# Editing a minibinder against a bacterial pleckstrin homology domain

A leucine on one of the target's loops meets two helices of the binder, offering its side chain for packing and its backbone for a hydrogen bond. The target is a pleckstrin homology domain-containing protein from Microbacteriaceae bacteria, and the binder has 79 residues.

Target sequence: MAQITRDGSDAVVTLSVFEKVEGLLASTRFSLSNVTSVEVLDDAHEQIKGWGRDFKLAGRYVPDTTAVGTFRNGEERGITLALVHSDTPRGLRIELSGEPYSRVVIGLADPETTKAEVFDD

Starting binder: DRVEAALARLRRRADRRSSPEDREVARKLVEQLRRLHRGGESERALLVIAHRLKAVFGGEEAAELFRDFRRLVREEARQ

Predicted starting complex, target first:
């Protein structure tokens, strides 16, 4: 399961082998100064609800259940890094400016702790 | 077609990855870039996927190669 940790002024997203292979991904790093908001999600599956095959740019999508990879933001102009698994519905939605991805949606077992440790000063 | 030629070069580099896992991921990303390019996808979408491929290659040579690829994509988008 993916994790986010802080490394100085950056957040680092570390992936499982499954996520790398199925999502066509590598570990991703973004500047904390480029984060515009971080929201705890009680149900990250709501974020991928209604995504069809046309939203997927690369990776794996199972309707309303699983999104691992690179996706369009529907009516928005951004590109989302999604790391959402069926068995981990809670997570974070991270909005970015000035990065390749405009949003990260990541399933986490303890999103409040992750938010505090990585994003809250 | 300069972007297609660049994709062919990227495919050959993907084939030379020593890790079977990295090789397969890189090959799939190059094929996805080709599909997106032929399908008329936006510059942003292409560059995000290229950013993923760059991360799989790693190293200084990858950085230079992807700066060149990014330039070609942006030049084509302006025409």

All structures and binding effects here are computed predictions, and none has been measured.

That leucine is the target's Leu57. The binder's second helix lies against it and the target's Val21 and Leu24, while the third helix runs past it to Thr70, Ile79, Pro100 and Tyr101. Each variant edits the current lead, initially the starting binder.

## 1. Ala45Thr

With Ala45Thr, the complex is predicted to be more loosely bound. The binder's Ala45, in the third helix, only grazes the target's Leu57 and Ile79, and the threonine variant has no reliable placement. A branched, polar side chain may fit poorly beside these two hydrophobic residues.

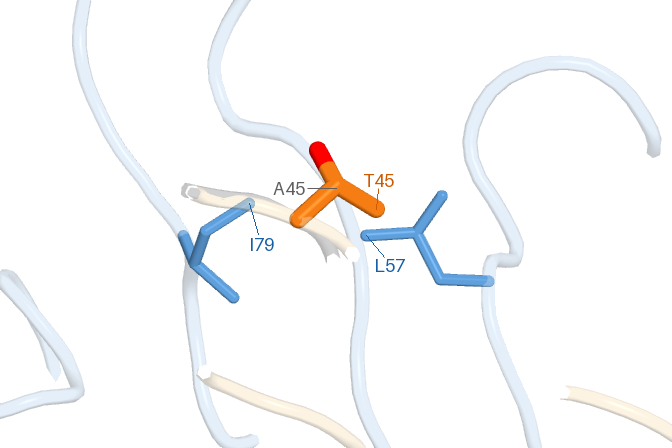
Ala45Thr beside the target's Leu57 and Ile79, with the old side chain gray, the new one orange and target residues blue. These views use one predicted model apiece and draw its polar contacts as dashes; the description keeps to bonds found in a majority of the models.

## 2. Arg44Met

The prediction for Arg44Met is that binding goes down. The binder's Arg44, also in the third helix, rests on the target's Ile79 and hydrogen-bonds to the backbone of Pro100. The variant's position is uncertain, but methionine's side chain cannot donate that bond, a plausible cause.

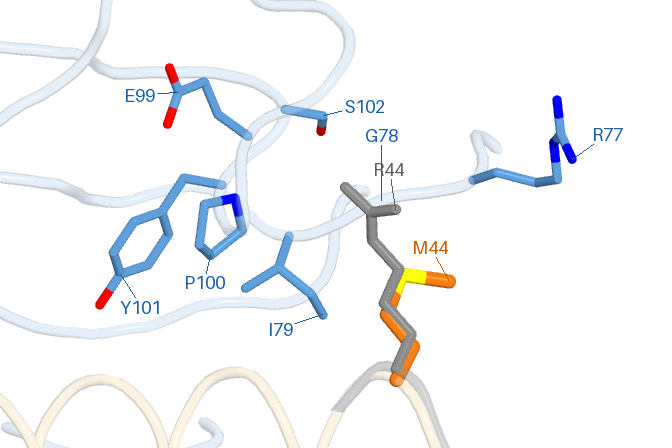
Arg44Met near the target's Ile79, Pro100 and Tyr101.

## 3. Glu41Arg

Predicted affinity after Glu41Arg stands below that of the current lead. From a binder loop, Glu41 forms a salt bridge with the target's Arg72. No dependable complex emerges with arginine, which removes the complementary charge and probably adds repulsion.

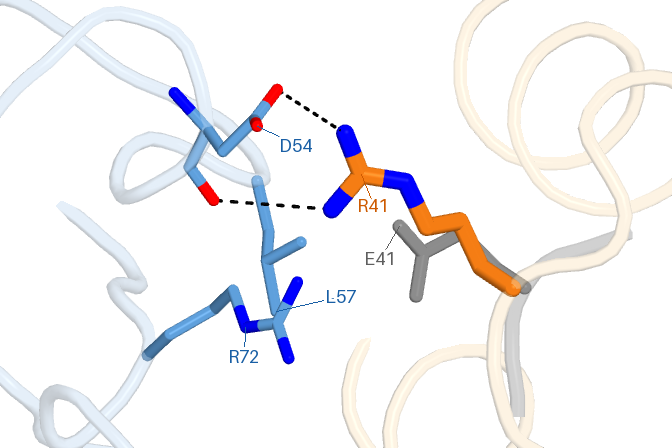
Glu41Arg with the target's Asp54, Leu57 and Arg72.

## 4. Ile49Val

With Ile49Val, the modelled complex seems less tightly bound. The binder's Ile49 packs from the third helix against the target's Leu57 and Thr70. Valine is one carbon shorter and may underfill this space, though the variant's geometry is too uncertain to confirm it.

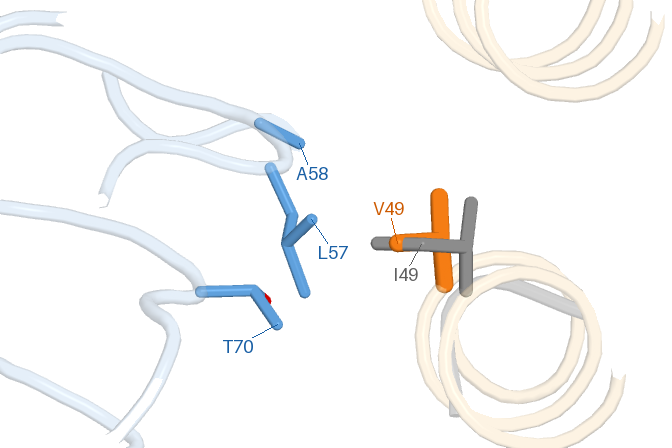
Ile49Val facing the target's Leu57, Ala58 and Thr70.

## 5. Val48Phe

For Val48Phe, computed binding is down. The binder's Val48, in the third helix, nestles against the target's Ile79, Pro100 and Tyr101. The variant cannot be placed with confidence, perhaps because an aromatic ring is too bulky for a spot that valine already fills.

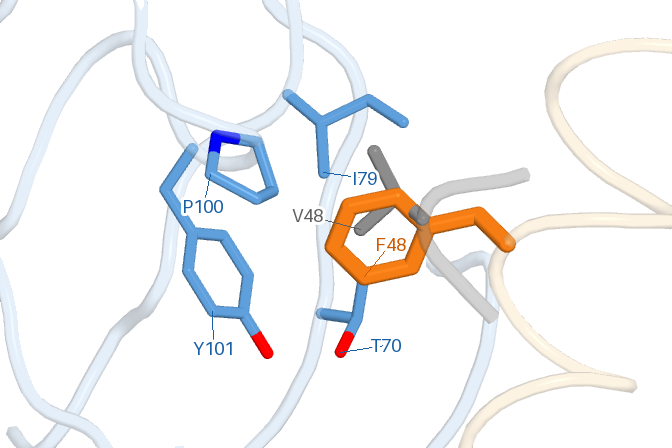
Val48Phe among the target's Thr70, Ile79, Pro100 and Tyr101.

## 6. Glu21Lys

Expected affinity after Glu21Lys falls below the current lead's. The binder's Glu21, in the second helix, leans on the target's Val21, and the lysine variant finds no convincing arrangement. A positive charge may be unwelcome near the target's Lys20, although the glutamate makes no salt bridge there.

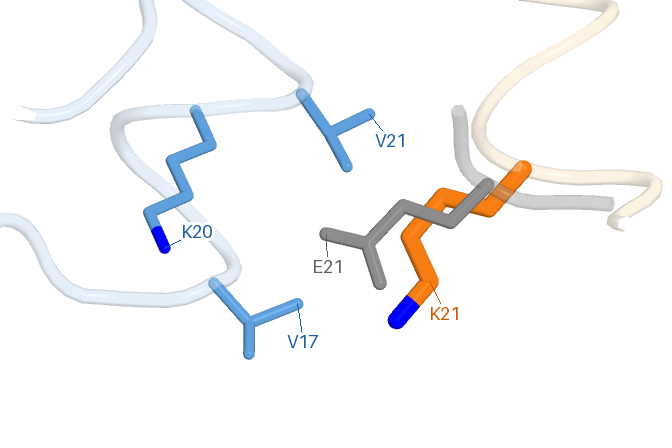
Glu21Lys near the target's Val17, Lys20 and Val21.

## 7. Glu21Gln

With Glu21Gln, the complex is predicted to be about as tightly bound as before, and the lead is unchanged. Glutamine gives up the packing on the target's Val21 and just brushes Val17. Elsewhere, the binder's Arg52 loses its hydrogen bond to the target's Tyr101. The negative charge thus appears dispensable, suggesting that lysine's cost comes from what it adds.

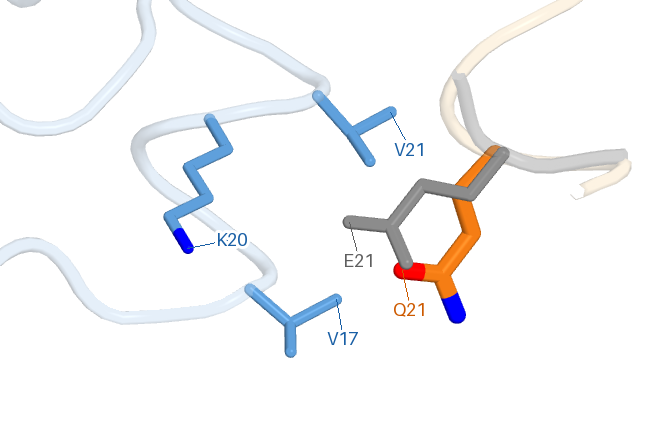
Glu21Gln near the target's Val17, Lys20 and Val21.

## 8. Val25Gln

The call for Val25Gln is a drop in predicted binding. The binder's Val25, in the second helix, sits against the target's Val21 and Leu24. The variant yields no trustworthy structure of the complex, and a polar amide is probably a poor partner for this hydrophobic patch.

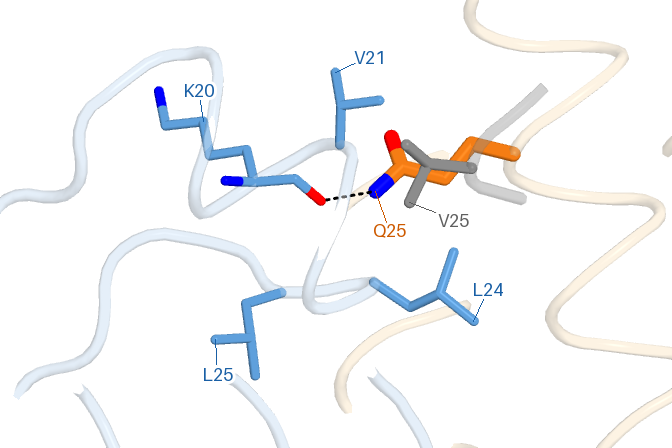
Val25Gln beside the target's Lys20, Val21, Leu24 and Leu25.

## 9. Gln32Trp

Computed affinity after Gln32Trp stands far below that of the current lead. From the second helix, the binder's Gln32 both packs against the target's Leu57 and hydrogen-bonds to its backbone. The variant's fit is unresolved, but a large, rigid indole seems unlikely to reproduce that bond and may crowd the loop.

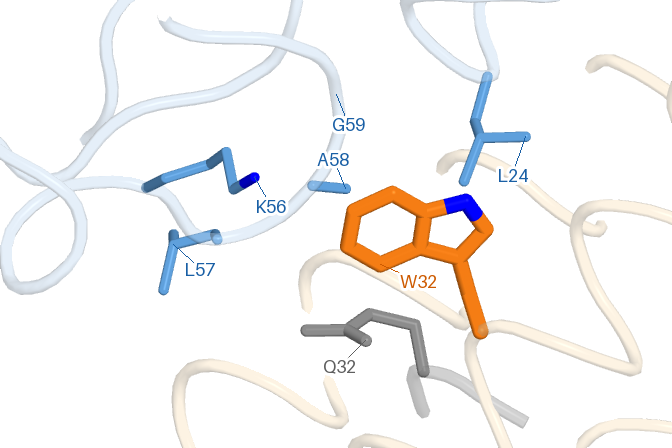
Gln32Trp with the target's Leu24, Lys56, Leu57 and Ala58.

## 10. Leu36Thr

With Leu36Thr, the modelled complex seems much more loosely bound, and its arrangement becomes doubtful. The binder's Leu36, in the second helix, has only a glancing contact with the target's Leu57, too little to explain the loss. Leucine may instead support the binder's own fold, since it favors helices more than threonine does.

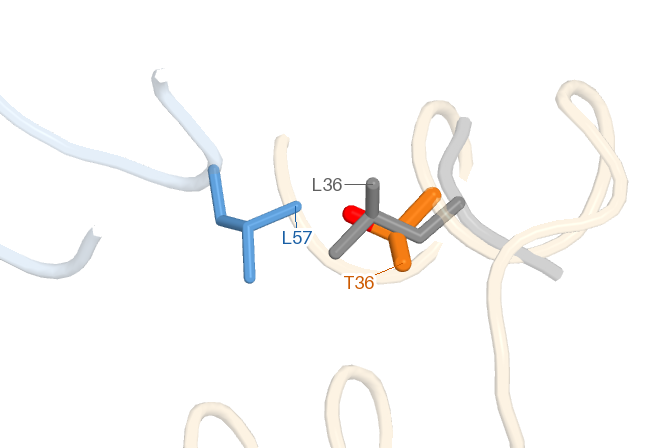
Leu36Thr near the target's Leu57.

## 11. Ile49Phe

For Ile49Phe, predicted binding is sharply down. The binder's Ile49 fits against the target's Leu57 and Thr70, whereas the phenylalanine variant has no credible placement. Together with the valine result, this suggests a closely sized space where excess bulk costs more than a missing carbon.

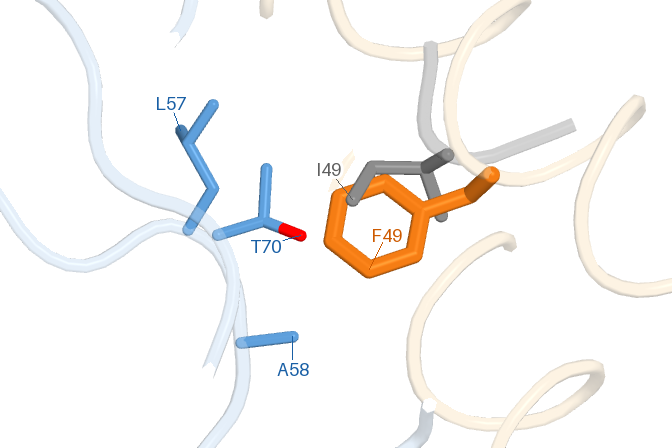
Ile49Phe facing the target's Leu57, Ala58 and Thr70.

## 12. Glu41Ser

Modelled affinity after Glu41Ser sits below the current lead's. The salt bridge from the binder's Glu41 to the target's Arg72 gives way to a faint touch. Serine is short and neutral, so losing the charge pair appears costly even without repulsion.

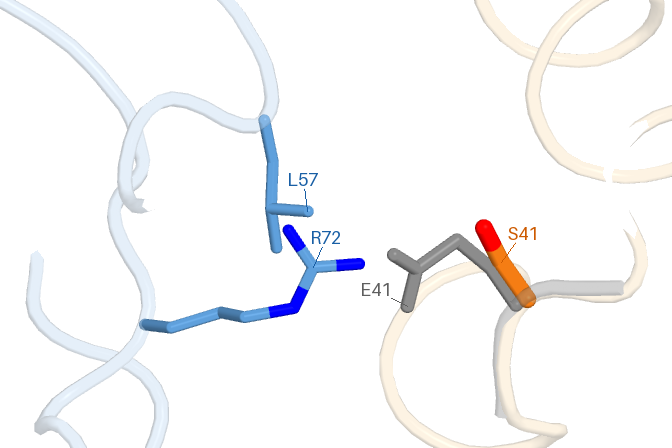
Glu41Ser with the target's Leu57 and Arg72.

## 13. Val48Pro

With Val48Pro, the complex is expected to be far more loosely bound. The binder's Val48 normally meets the target's Ile79, Pro100 and Tyr101, but no reliable fit is found with proline. Lacking a backbone NH, proline probably distorts the third helix and displaces neighboring contacts too.

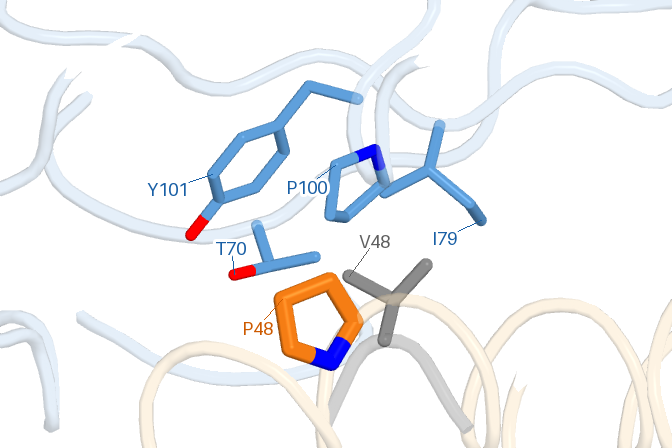
Val48Pro among the target's Thr70, Ile79, Pro100 and Tyr101.

## 14. Glu41Ala

Glu41Ala brings computed binding down. Alanine makes no lasting contact with the target, so the salt bridge to its Arg72 is gone, and the binder's Arg52 also slips off the target's Leu25. Arginine, serine and alanine all lack glutamate's negative charge, the likeliest common cause.

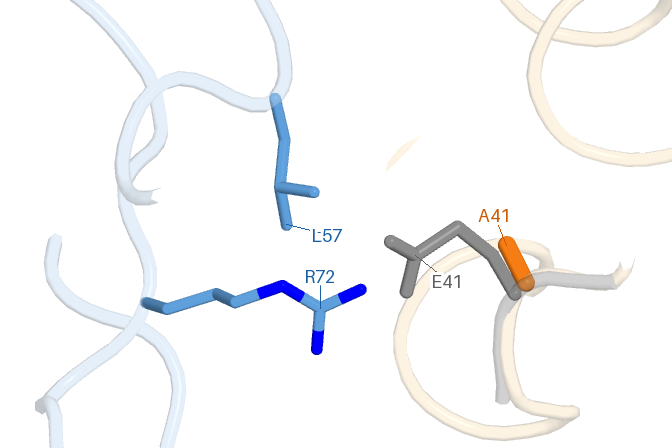
Glu41Ala with the target's Leu57 and Arg72.

## 15. Phe57Met

Predicted affinity after Phe57Met stands far above that of the current lead, and this variant takes its place. Neither side chain at binder position 57, in the third helix, steadily touches the target. Elsewhere, the binder's Glu41 gains packing on the target's Leu57, while its Arg52 loses both the packing on the target's Leu25 and the hydrogen bond to Tyr101. These shifts do not explain so large a gain. Flexible methionine may let the binder's helices settle together more favorably.

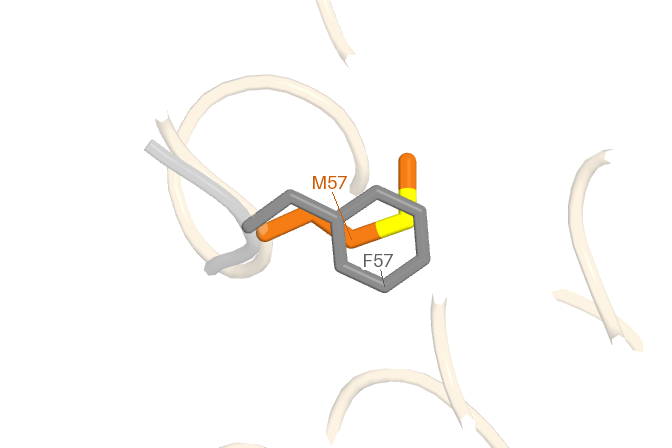
Phe57Met, with no target residue close enough to be drawn.

## 16. Arg52Gln

With Arg52Gln added to Phe57Met, the complex is predicted to be more tightly bound, making this the current lead. The binder's Arg52, in the third helix, packs on the target's Tyr101 and hydrogen-bonds to Thr28 and the backbone of Ala26. Glutamine keeps all of these and recovers the packing on the target's Leu25 and the hydrogen bond to Tyr101. The binder's Val56 also comes to rest on the target's Ala26. A shorter amide that both donates and accepts hydrogen bonds plausibly fits this cluster more snugly.

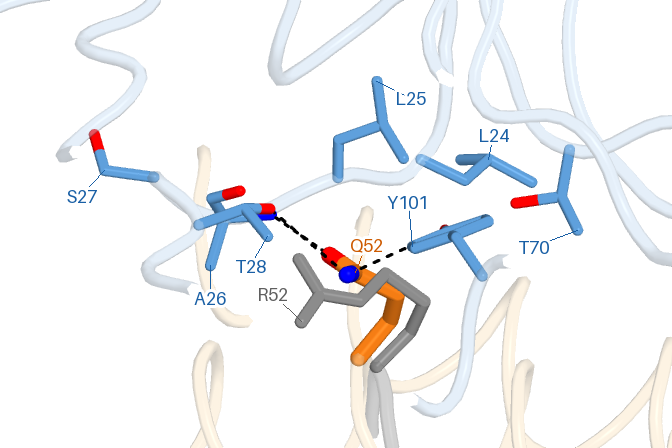
Arg52Gln among the target's Leu25, Ala26, Thr28 and Tyr101.

## The resulting design

The best design carries Phe57Met and Arg52Gln. It is predicted to bind far better than the starting binder, with a confidently modelled interface.

Final binder: DRVEAALARLRRRADRRSSPEDREVARKLVEQLRRLHRGGESERALLVIAHQLKAVMGGEEAAELFRDFRRLVREEARQ

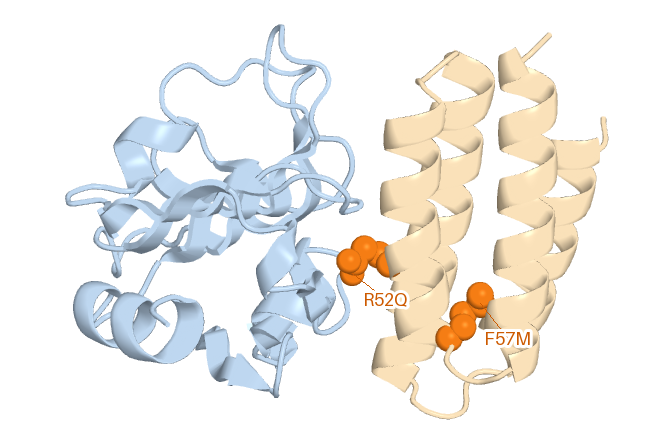
The whole final complex, with the target pale blue, the binder pale orange and the side chains that differ from the start as orange spheres.

## What this target wants

The predictions favor closely sized aliphatic side chains on the hydrophobic patches. The binder's Val25 and Leu29 cover the target's Leu24, its Ala45 and Ile49 meet the target's Leu57, and its Val48 sits against Ile79, Pro100 and Tyr101.

They also favor matched polar partners: the binder's Glu41 for the target's Arg72, Gln32 for the backbone of Leu57, Arg44 for the backbone of Pro100, and Gln52 for Ala26, Thr28 and Tyr101. Leucine at binder position 36 and methionine at 57 are preferred despite little or no target contact, while position 21 accepts glutamate or glutamine.

On the binder, the predictions argue against aromatic bulk at 32, 48 and 49, a shorter side chain at 49, proline at 48, and polar replacements at 25, 36 and 45. They likewise disfavor lysine at 21, methionine at 44 and giving up the negative charge at 41.